Mutating a nanobody against RecO

The target was the DNA repair protein RecO from Oceanospirillales, possibly a single domain of it.

Target sequence: MQNSSNLTYYVLHRRPYRESSQIVDLFCEKQGRFSALHRVNKKNPALQPFTPYQMQFSGRGDLKYCQHVEINYPSIYSTSSSAVNGGSVKGQFLKGRNLYCGFYLNELIIRLTWKDEPQAELYQVYQQTLLGLLQLENDMQSEPLLRRFEFHLLAVMGYQYNWQQDSDCRDIQANQFYSFDPFSGFNLITVHTHGVPQAQRFPGHALLAIAAEDWQHELSWPVAKHIARLALNPLLGDKPLASRELFKKL

Starting nanobody, numbered sequentially along the chain: QVQLQESGGGLVQAGGSLRLSCTASGRPFSESIVGWFRQAPGKDREFVAAILDFDESTDNAGSVKGRFTISRDNAKNTVYLQMNSLKPEDTAVYYCAAFGFDDSNPNEPTLYWGQGTQVTVSS

Predicted complex (target, then binder):
Amino acid sequence: MQNSSNLTYYVLHRRPYRESSQIVDLFCEKQGRFSALHRVNKKNPALQPFTPYQMQFSGRGDLKYCQHVEINYPSIYSTSSSAVNGGSVKGQFLKGRNLYCGFYLNELIIRLTWKDEPQAELYQVYQQTLLGLLQLENDMQSEPLLRRFEFHLLAVMGYQYNWQQDSDCRDIQANQFYSFDPFSGFNLITVHTHGVPQAQRFPGHALLAIAAEDWQHELSWPVAKHIARLALNPLLGDKPLASRELFKKL
Amino acid sequence: QVQLQESGGGLVQAGGSLRLSCTASGRPFSESIVGWFRQAPGKDREFVAAILDFDESTDNAGSVKGRFTISRDNAKNTVYLQMNSLKPEDTAVYYCAAFGFDDSNPNEPTLYWGQGTQVTVSS
Repeated sequence: MQNSSNLTYYVLHRRPYRESSQIVDLFCEKQGRFSALHRVNKKNPALQPFTPYQMQFSGRGDLKYCQHVEINYPSIYSTSSSAVNGGSVKGQFLKGRNLYCGFYLNELIIRLTWKDEPQAELYQVYQQTLLGLLQLENDMQSEPLLRRFEFHLLAVMGYQYNWQQDSDCRDIQANQFYSFDPFSGFNLITVHTHGVPQAQRFPGHALLAIAAEDWQHELSWPVAKHIARLALNPLLGDKPLASRELFKKL
Repeated sequence: QVQLQESGGGLVQAGGSLRLSCTASGRPFSESIVGWFRQAPGKDREFVAAILDFDESTDNAGSVKGRFTISRDNAKNTVYLQMNSLKPEDTAVYYCAAFGFDDSNPNEPTLYWGQGTQVTVSS
């Protein structure tokens, strides 16, 4: 390990513990997801979500204490040319719909990943997604960011979909229609296909656009969202996501 | 169990004001991010305003910016939505929601909703 003081931690969830502490569920590239204790006082304010912390840990029990906690923005927070406002996002916090998009990401990670199992690629996509949300001026532009995160999470769970081939390993054709099965992927719809609702008949040109990350294509947003829901819902089971109930569109 | 109760809705003329209240039982609002949402007939539910638990900073949807103010009174365990300069477009059922945790499953986020209160703005 190069230097433990350079590790960045995000808070996914927190709750009060006893009179002056929090239990925090942290997410870190090298350590994955784990819980810790944080003492709250004038010198150690309560930890907040979506904020990059640098910290160390002490103690001998199962649940360690956070030590030397500081907000520490990685260098990617200083990108000025990609920011809609033309500046650094340091010190900024998610606003409006994007705040709840952040809770959606956290809830997905909590529900679908294992503690103490590093998921470095998911962590990197999580960090990039938060930065993207911080830089948006238009709330509606969040959709591609959420879709990228969702499909990467699915891949981590073992559900990586081929957006260029159907379940028979034939190339997806722009002028054909496909159904989606969370376990087998895309299936060509023919005159012999039945039992597939019209809303779940996806045009090949939309699938190819999503594969190319062409979010200017008129159908890429709604098709990607529908497919992500079809893929995620079986993994989430009957308990609805709290964040989805808030917006009904996440 | 935590229960949220909205009040303060009603009928008001355009340009008027209303103050919505959301009171929690069972757990302090000071430990939750609290938001107001609204839903007009035939439309999707939309975000209106939120207040954060750690620094009391607030945020408003663009459509209500400058007209609506969210605030919190921890002594009364109540969150308010002050609605000024009301327009017919503000007519909706308004819901209070709080992100928190459930004692029986404290490691997962839990969402608490109120029952909603009707706001009707006449022209």

All structures and binding effects described here were predicted by computation, and none was measured.

Step 1. By the model's reckoning, the p.Phe54Ser variant was a weaker binder than the parent sequence, at this point the starting nanobody. The mutation replaced an aromatic ring in CDR2 with a small polar group. Neither sequence could be placed reliably on the target, so no contacts explained the difference. It was dropped.

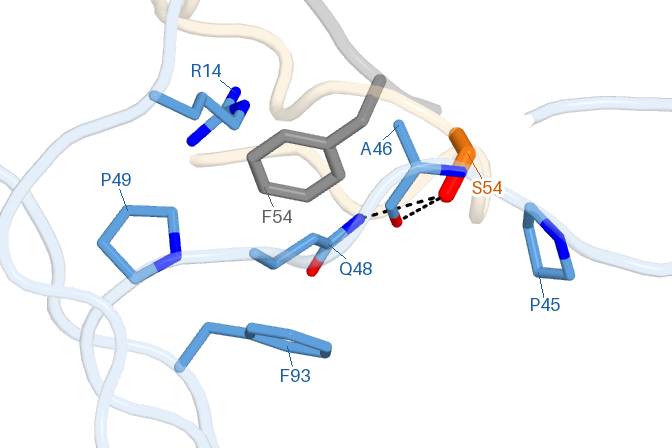
The p.Phe54Ser site with target Arg14, Gln48, Pro49 and Phe93, showing the old side chain in gray, the new one in orange and target residues in blue. In every panel, a dashed line is a polar contact in that particular model; only those that persist from model to model count as bonds in the text.

Step 2. Scored p.Pro109Ala, in CDR3. Predicted verdict: loss. Alanine removed proline's backbone constraint while offering little surface of its own, but with the binding position still uncertain, the loss could not be traced to any contact. The parent sequence stayed.

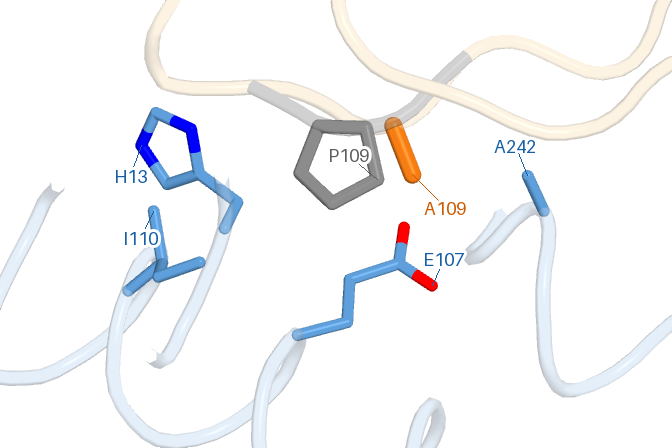
The p.Pro109Ala site with target His13, Glu107, Ile110 and Ala242.

Step 3. The binder was changed by p.Pro109Tyr. What followed for predicted binding was a large enhancement. Where the proline version had no dependable placement, Tyr109 nestled against target His13, Phe103, Glu107 and Ile110 and hydrogen-bonded to the backbone of target Leu12. A broad ring tipped with a hydroxyl probably suited this site between strand and helix, providing both surface contact and a polar anchor that alanine could not. This variant became the parent sequence.

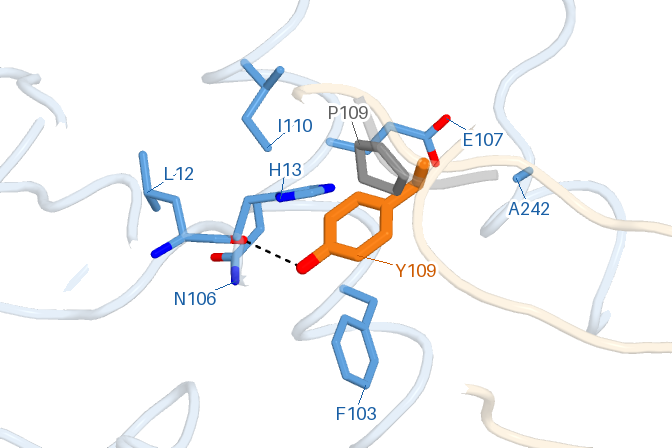
The p.Pro109Tyr site with target Leu12, His13, Phe103, Glu107 and Ile110.

Step 4. Our model suggested that p.Glu31Ser + p.Phe101Ile + p.Tyr109Asp severely hindered recognition of the target. In the parent sequence, Glu31 of CDR1 had touched target Pro16, Phe101 of CDR3 had lain against target Arg15 and Pro16, and Tyr109 had filled its site. The variant no longer had a well-defined position. Losing two aromatic rings and putting an acid near target Glu107 were plausible causes, although the three effects could not be separated. All were discarded.

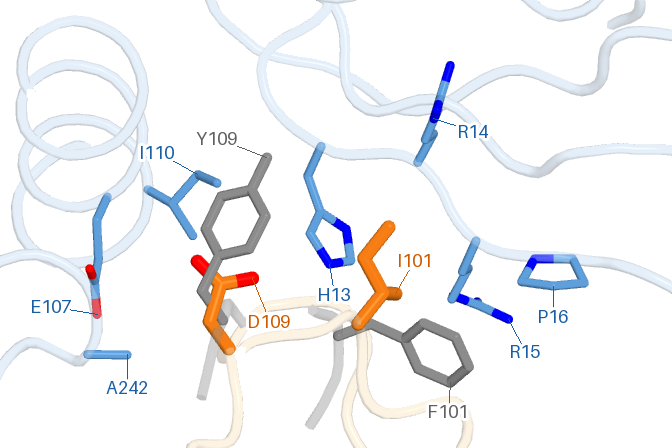
The p.Tyr109Asp and p.Phe101Ile sites with target His13, Arg15, Pro16, Glu107 and Ile110.

Step 5. The p.Ile33Leu + p.Phe101Trp + p.Thr110Ser variant was, by the model's reckoning, a stronger binder than the parent sequence. Binder residue 33, in CDR1, switched its contact from target Phe103 to Tyr100. In CDR3, Trp101 met target Arg15 and Pro16 with a larger ring, while Ser110 only grazed target Ala242, as threonine had. Binder Glu31 gained contacts with target Arg15 and Gln22, including a hydrogen bond to the latter, and binder Pro106 lost its backbone hydrogen bond to target His13. No single mutation could be credited, and all three were carried forward.

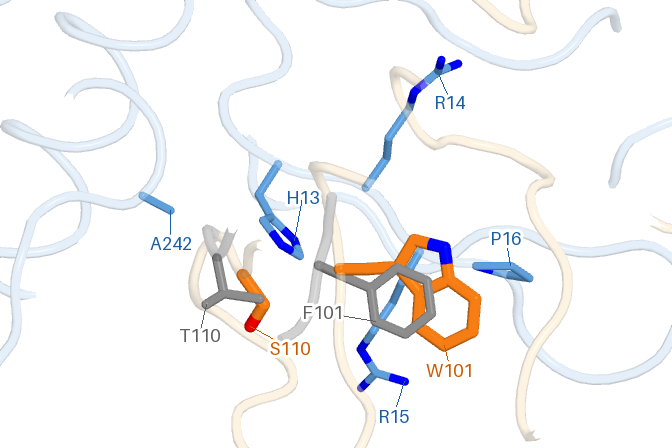
The p.Phe101Trp and p.Thr110Ser sites with target Arg15, Pro16 and Ala242.

Step 6. Scored p.Phe99Met, in CDR3. Computed verdict: loss. Methionine reached the same target residues as phenylalanine: Phe103, Ala242, Ser243 and Leu246. Elsewhere, binder Leu33 gained contact with target Phe103, and binder Glu31 left target Arg15. These shifts did not clearly explain the result, though a rigid ring may have fitted this largely nonpolar patch better than a flexible chain. Phe99 was retained.

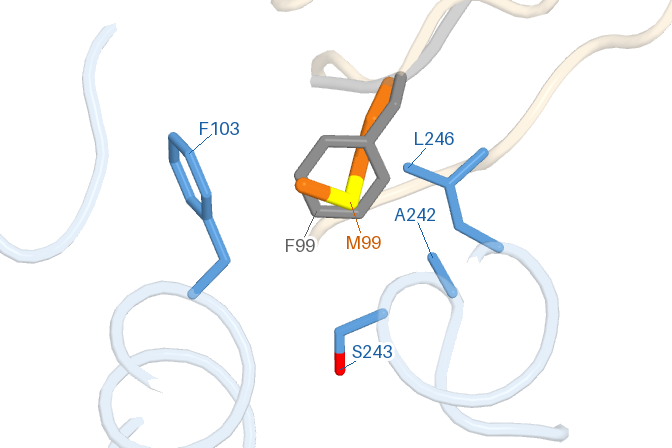
The p.Phe99Met site with target Phe103, Ala242, Ser243 and Leu246.

Step 7. The binder was changed by p.Leu33Arg + p.Ala50Leu + p.Leu52Asn. The predicted consequence for binding was a large impairment. Binder Leu33 had rested on target Tyr100, while in CDR2 Ala50 had brushed that same tyrosine and Leu52 had met target Leu99. After mutation, the model could not settle on a binding position. Charged and polar groups may have been poorly suited to this hydrophobic helix face, or the larger residue 50 may have crowded it. The set was dropped with the cause unresolved.

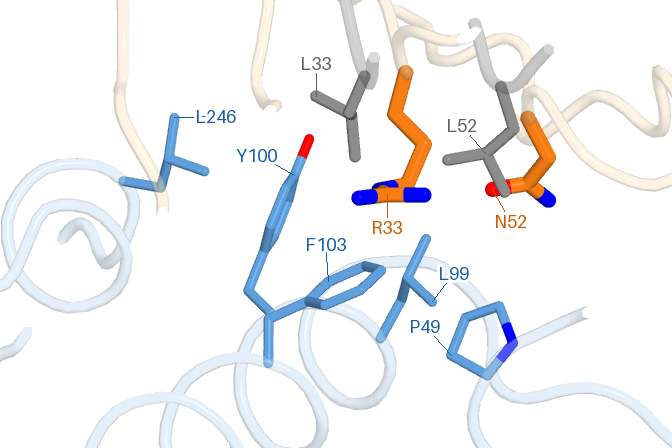
The p.Leu33Arg and p.Leu52Asn sites with target Leu99, Tyr100, Phe103 and Leu246.

Step 8. Our model suggested that p.Trp101Leu greatly weakened recognition of the target. Tryptophan had covered target Arg15 and Pro16, whereas leucine contacted His13 and Arg14 instead. Binder Glu31 lost its contacts with target Arg15 and Pro16 and its hydrogen bond to Gln22. New contacts from binder Ser32 to target Phe103 and from binder Glu108 to target Lys239 did not compensate. Flat aromatic rings stack well on arginine and proline, which may be why phenylalanine and tryptophan both held that spot and leucine did not. Trp101 stayed.

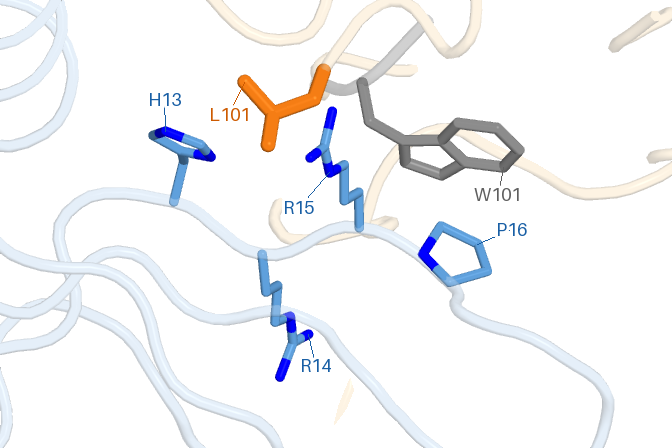
The p.Trp101Leu site with target His13, Arg14, Arg15 and Pro16.

Step 9. By the model's reckoning, p.Ser32Glu gave a stronger binder than the parent sequence. This CDR1 serine had made no consistent contact, but the longer glutamate lay against target Arg14 and Phe103 and formed a salt bridge with Arg14, the likely source of the gain. Binder Ser30 also reached target Pro16, binder Leu33 reached target Leu246, and binder Asp102 formed a salt bridge with target Lys239. Binder Glu31 gave up its contacts with target Arg15 and Pro16 and its hydrogen bond to Gln22, which evidently were dispensable. The mutation joined the parent sequence.

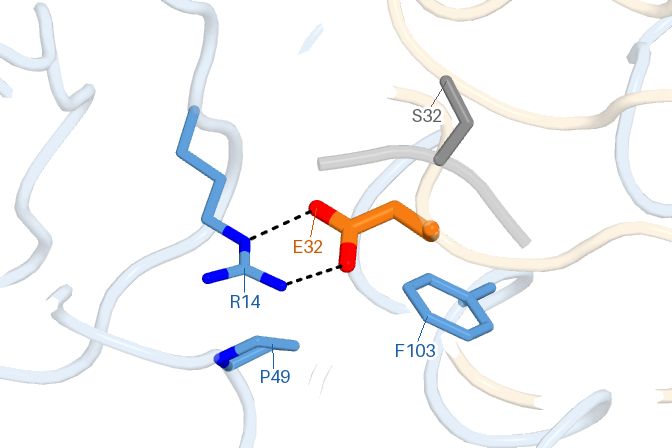
The p.Ser32Glu site with target Arg14, Pro49 and Phe103.

Step 10. Scored p.Glu31Pro + p.Glu56Asp + p.Glu108Arg. Predicted verdict: loss. Binder residues 31 in CDR1 and 56 in CDR2 had no lasting target contact before or after. In CDR3, Glu108 had formed a salt bridge with target Lys239 and used its backbone to hydrogen-bond to target His13. Arg108 still touched Lys239 but lost both bonds and brought positive charge close to that lysine and target Arg111. The salt bridge from binder Asp102 to Lys239 also disappeared. Repulsion seemed likely, although this combination could not establish it, and the set was discarded.

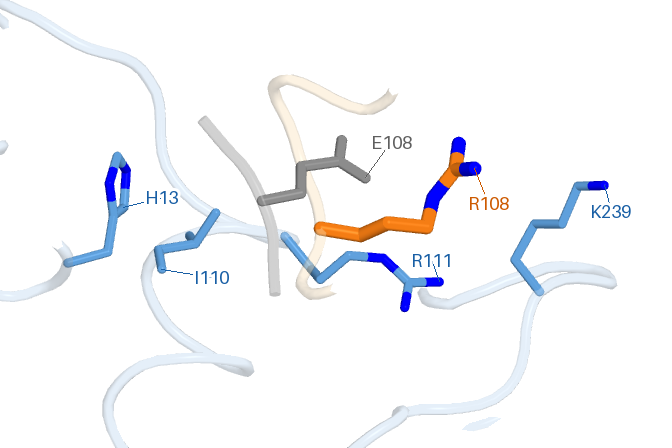
The p.Glu108Arg site, as part of the triple mutant, with target His13, Ile110, Arg111 and Lys239.

Step 11. The binder was changed by p.Glu108Arg alone. What followed in the model was a large impairment of binding. The salt bridge and backbone hydrogen bond at position 108 again vanished, leaving arginine beside the like charge of target Lys239. Binder Glu32, Leu33 and Trp101 lost close contact with target Arg14, Leu246 and Pro16, respectively. Binder framework Arg45 gained a hydrogen bond to the backbone of target Glu245 but also approached the positive target Lys248. The charge reversal was therefore harmful by itself, though the contacts left unclear why the triple mutant had suffered less. Glu108 was kept.

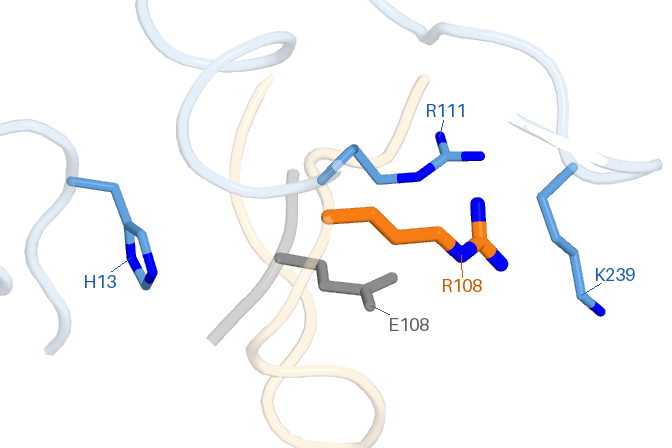
The single p.Glu108Arg mutation with target His13, Arg111 and Lys239.

Step 12. Our model suggested that p.Asp103Thr did not appreciably affect recognition of the target. Neither side chain at this CDR3 position engaged the target consistently, so removing the charge probably cost the interface nothing. The parent sequence was left unchanged.

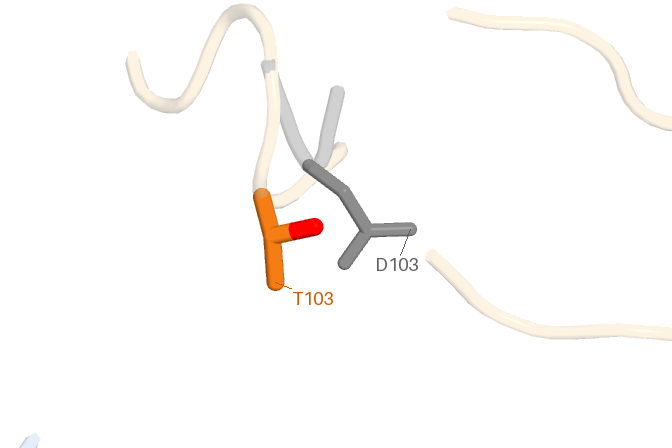
The p.Asp103Thr site, with no target residue near enough to be drawn.

Step 13. By the model's reckoning, the p.Leu33Ser variant was a much weaker binder than the parent sequence. Leucine had spanned target Tyr100 and Leu246, while serine made only glancing contact with target Phe103. Next door, binder Glu32 lost its salt bridge to target Arg14. Binder Glu31 replaced Ser30 against target Pro16, and binder Phe54 gained target Pro49, without making up the deficit. Hydrophobic bulk at position 33, which isoleucine had also supplied, probably helped to seat CDR1. The mutation was rejected.

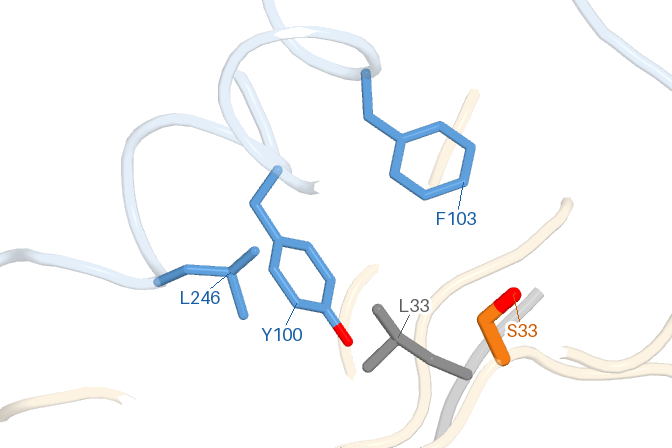
The p.Leu33Ser site with target Tyr100, Phe103 and Leu246.

Step 14. Scored p.Glu108Gln. Computed verdict: about neutral. Glutamine preserved the backbone hydrogen bond to target His13 and replaced the salt bridge to target Lys239 with a hydrogen bond. Binder Asp102 lost its own salt bridge to that lysine, while binder Asn107 gained a hydrogen bond to target Arg15. Together with the arginine result, this implied that position 108 needed a compatible partner for the lysine, but not necessarily a negative charge. The parent sequence stayed.

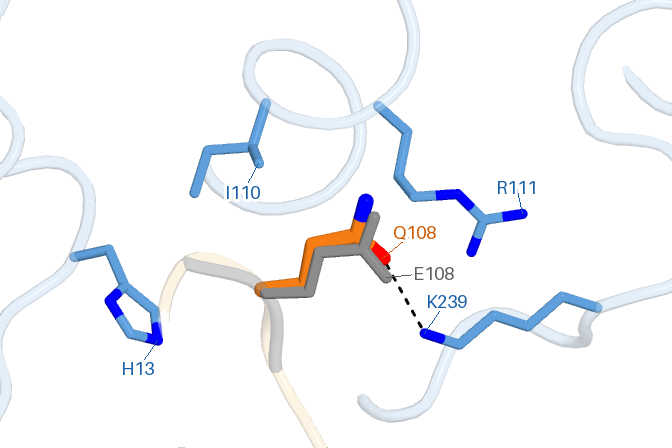
The p.Glu108Gln site with target His13, Ile110, Arg111 and Lys239.

The best design was the one from step 9, carrying p.Ser32Glu + p.Ile33Leu + p.Phe101Trp + p.Pro109Tyr + p.Thr110Ser. It was predicted to bind far better than the starting nanobody, with a confidently modelled interface.

Final sequence: QVQLQESGGGLVQAGGSLRLSCTASGRPFSEELVGWFRQAPGKDREFVAAILDFDESTDNAGSVKGRFTISRDNAKNTVYLQMNSLKPEDTAVYYCAAFGWDDSNPNEYSLYWGQGTQVTVSS

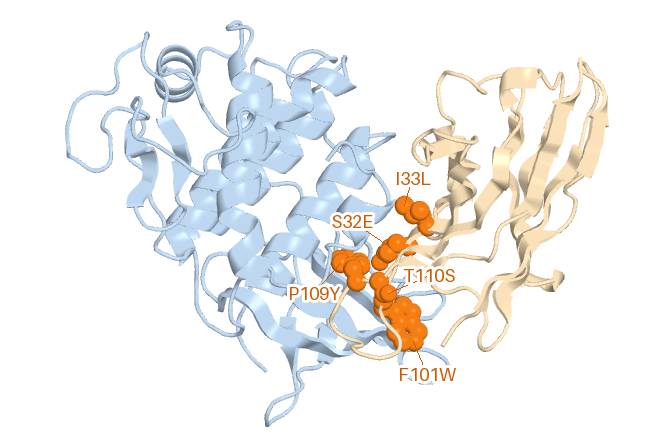
The whole final complex, with the target in pale blue, the binder in pale orange and side chains that differ from the start as orange spheres.

For this target, the predictions favored aromatic residues at three CDR3 positions: Tyr109 against target His13, Phe103, Glu107 and Ile110, bonded to the Leu12 backbone; Trp101 over target Arg15 and Pro16; and Phe99 against target Phe103, Ala242, Ser243 and Leu246. They also favored a hydrophobic side chain at binder position 33, facing target Tyr100 and Leu246. Binder Phe37, Phe47, Leu52 and Leu111 extended this nonpolar contact across the target helices, although none was tested singly.

At the target's basic residues, the predictions favored acidic or neutral polar partners: binder Glu32 for target Arg14, which binder Asp53 also paired with, and glutamate or glutamine at binder position 108 for target Lys239. Binder position 103 tolerated threonine. The changes to avoid, by these predictions, were positive charge at binder position 108, a small polar residue at 33, and nonaromatic replacements at 99, 101 or 109.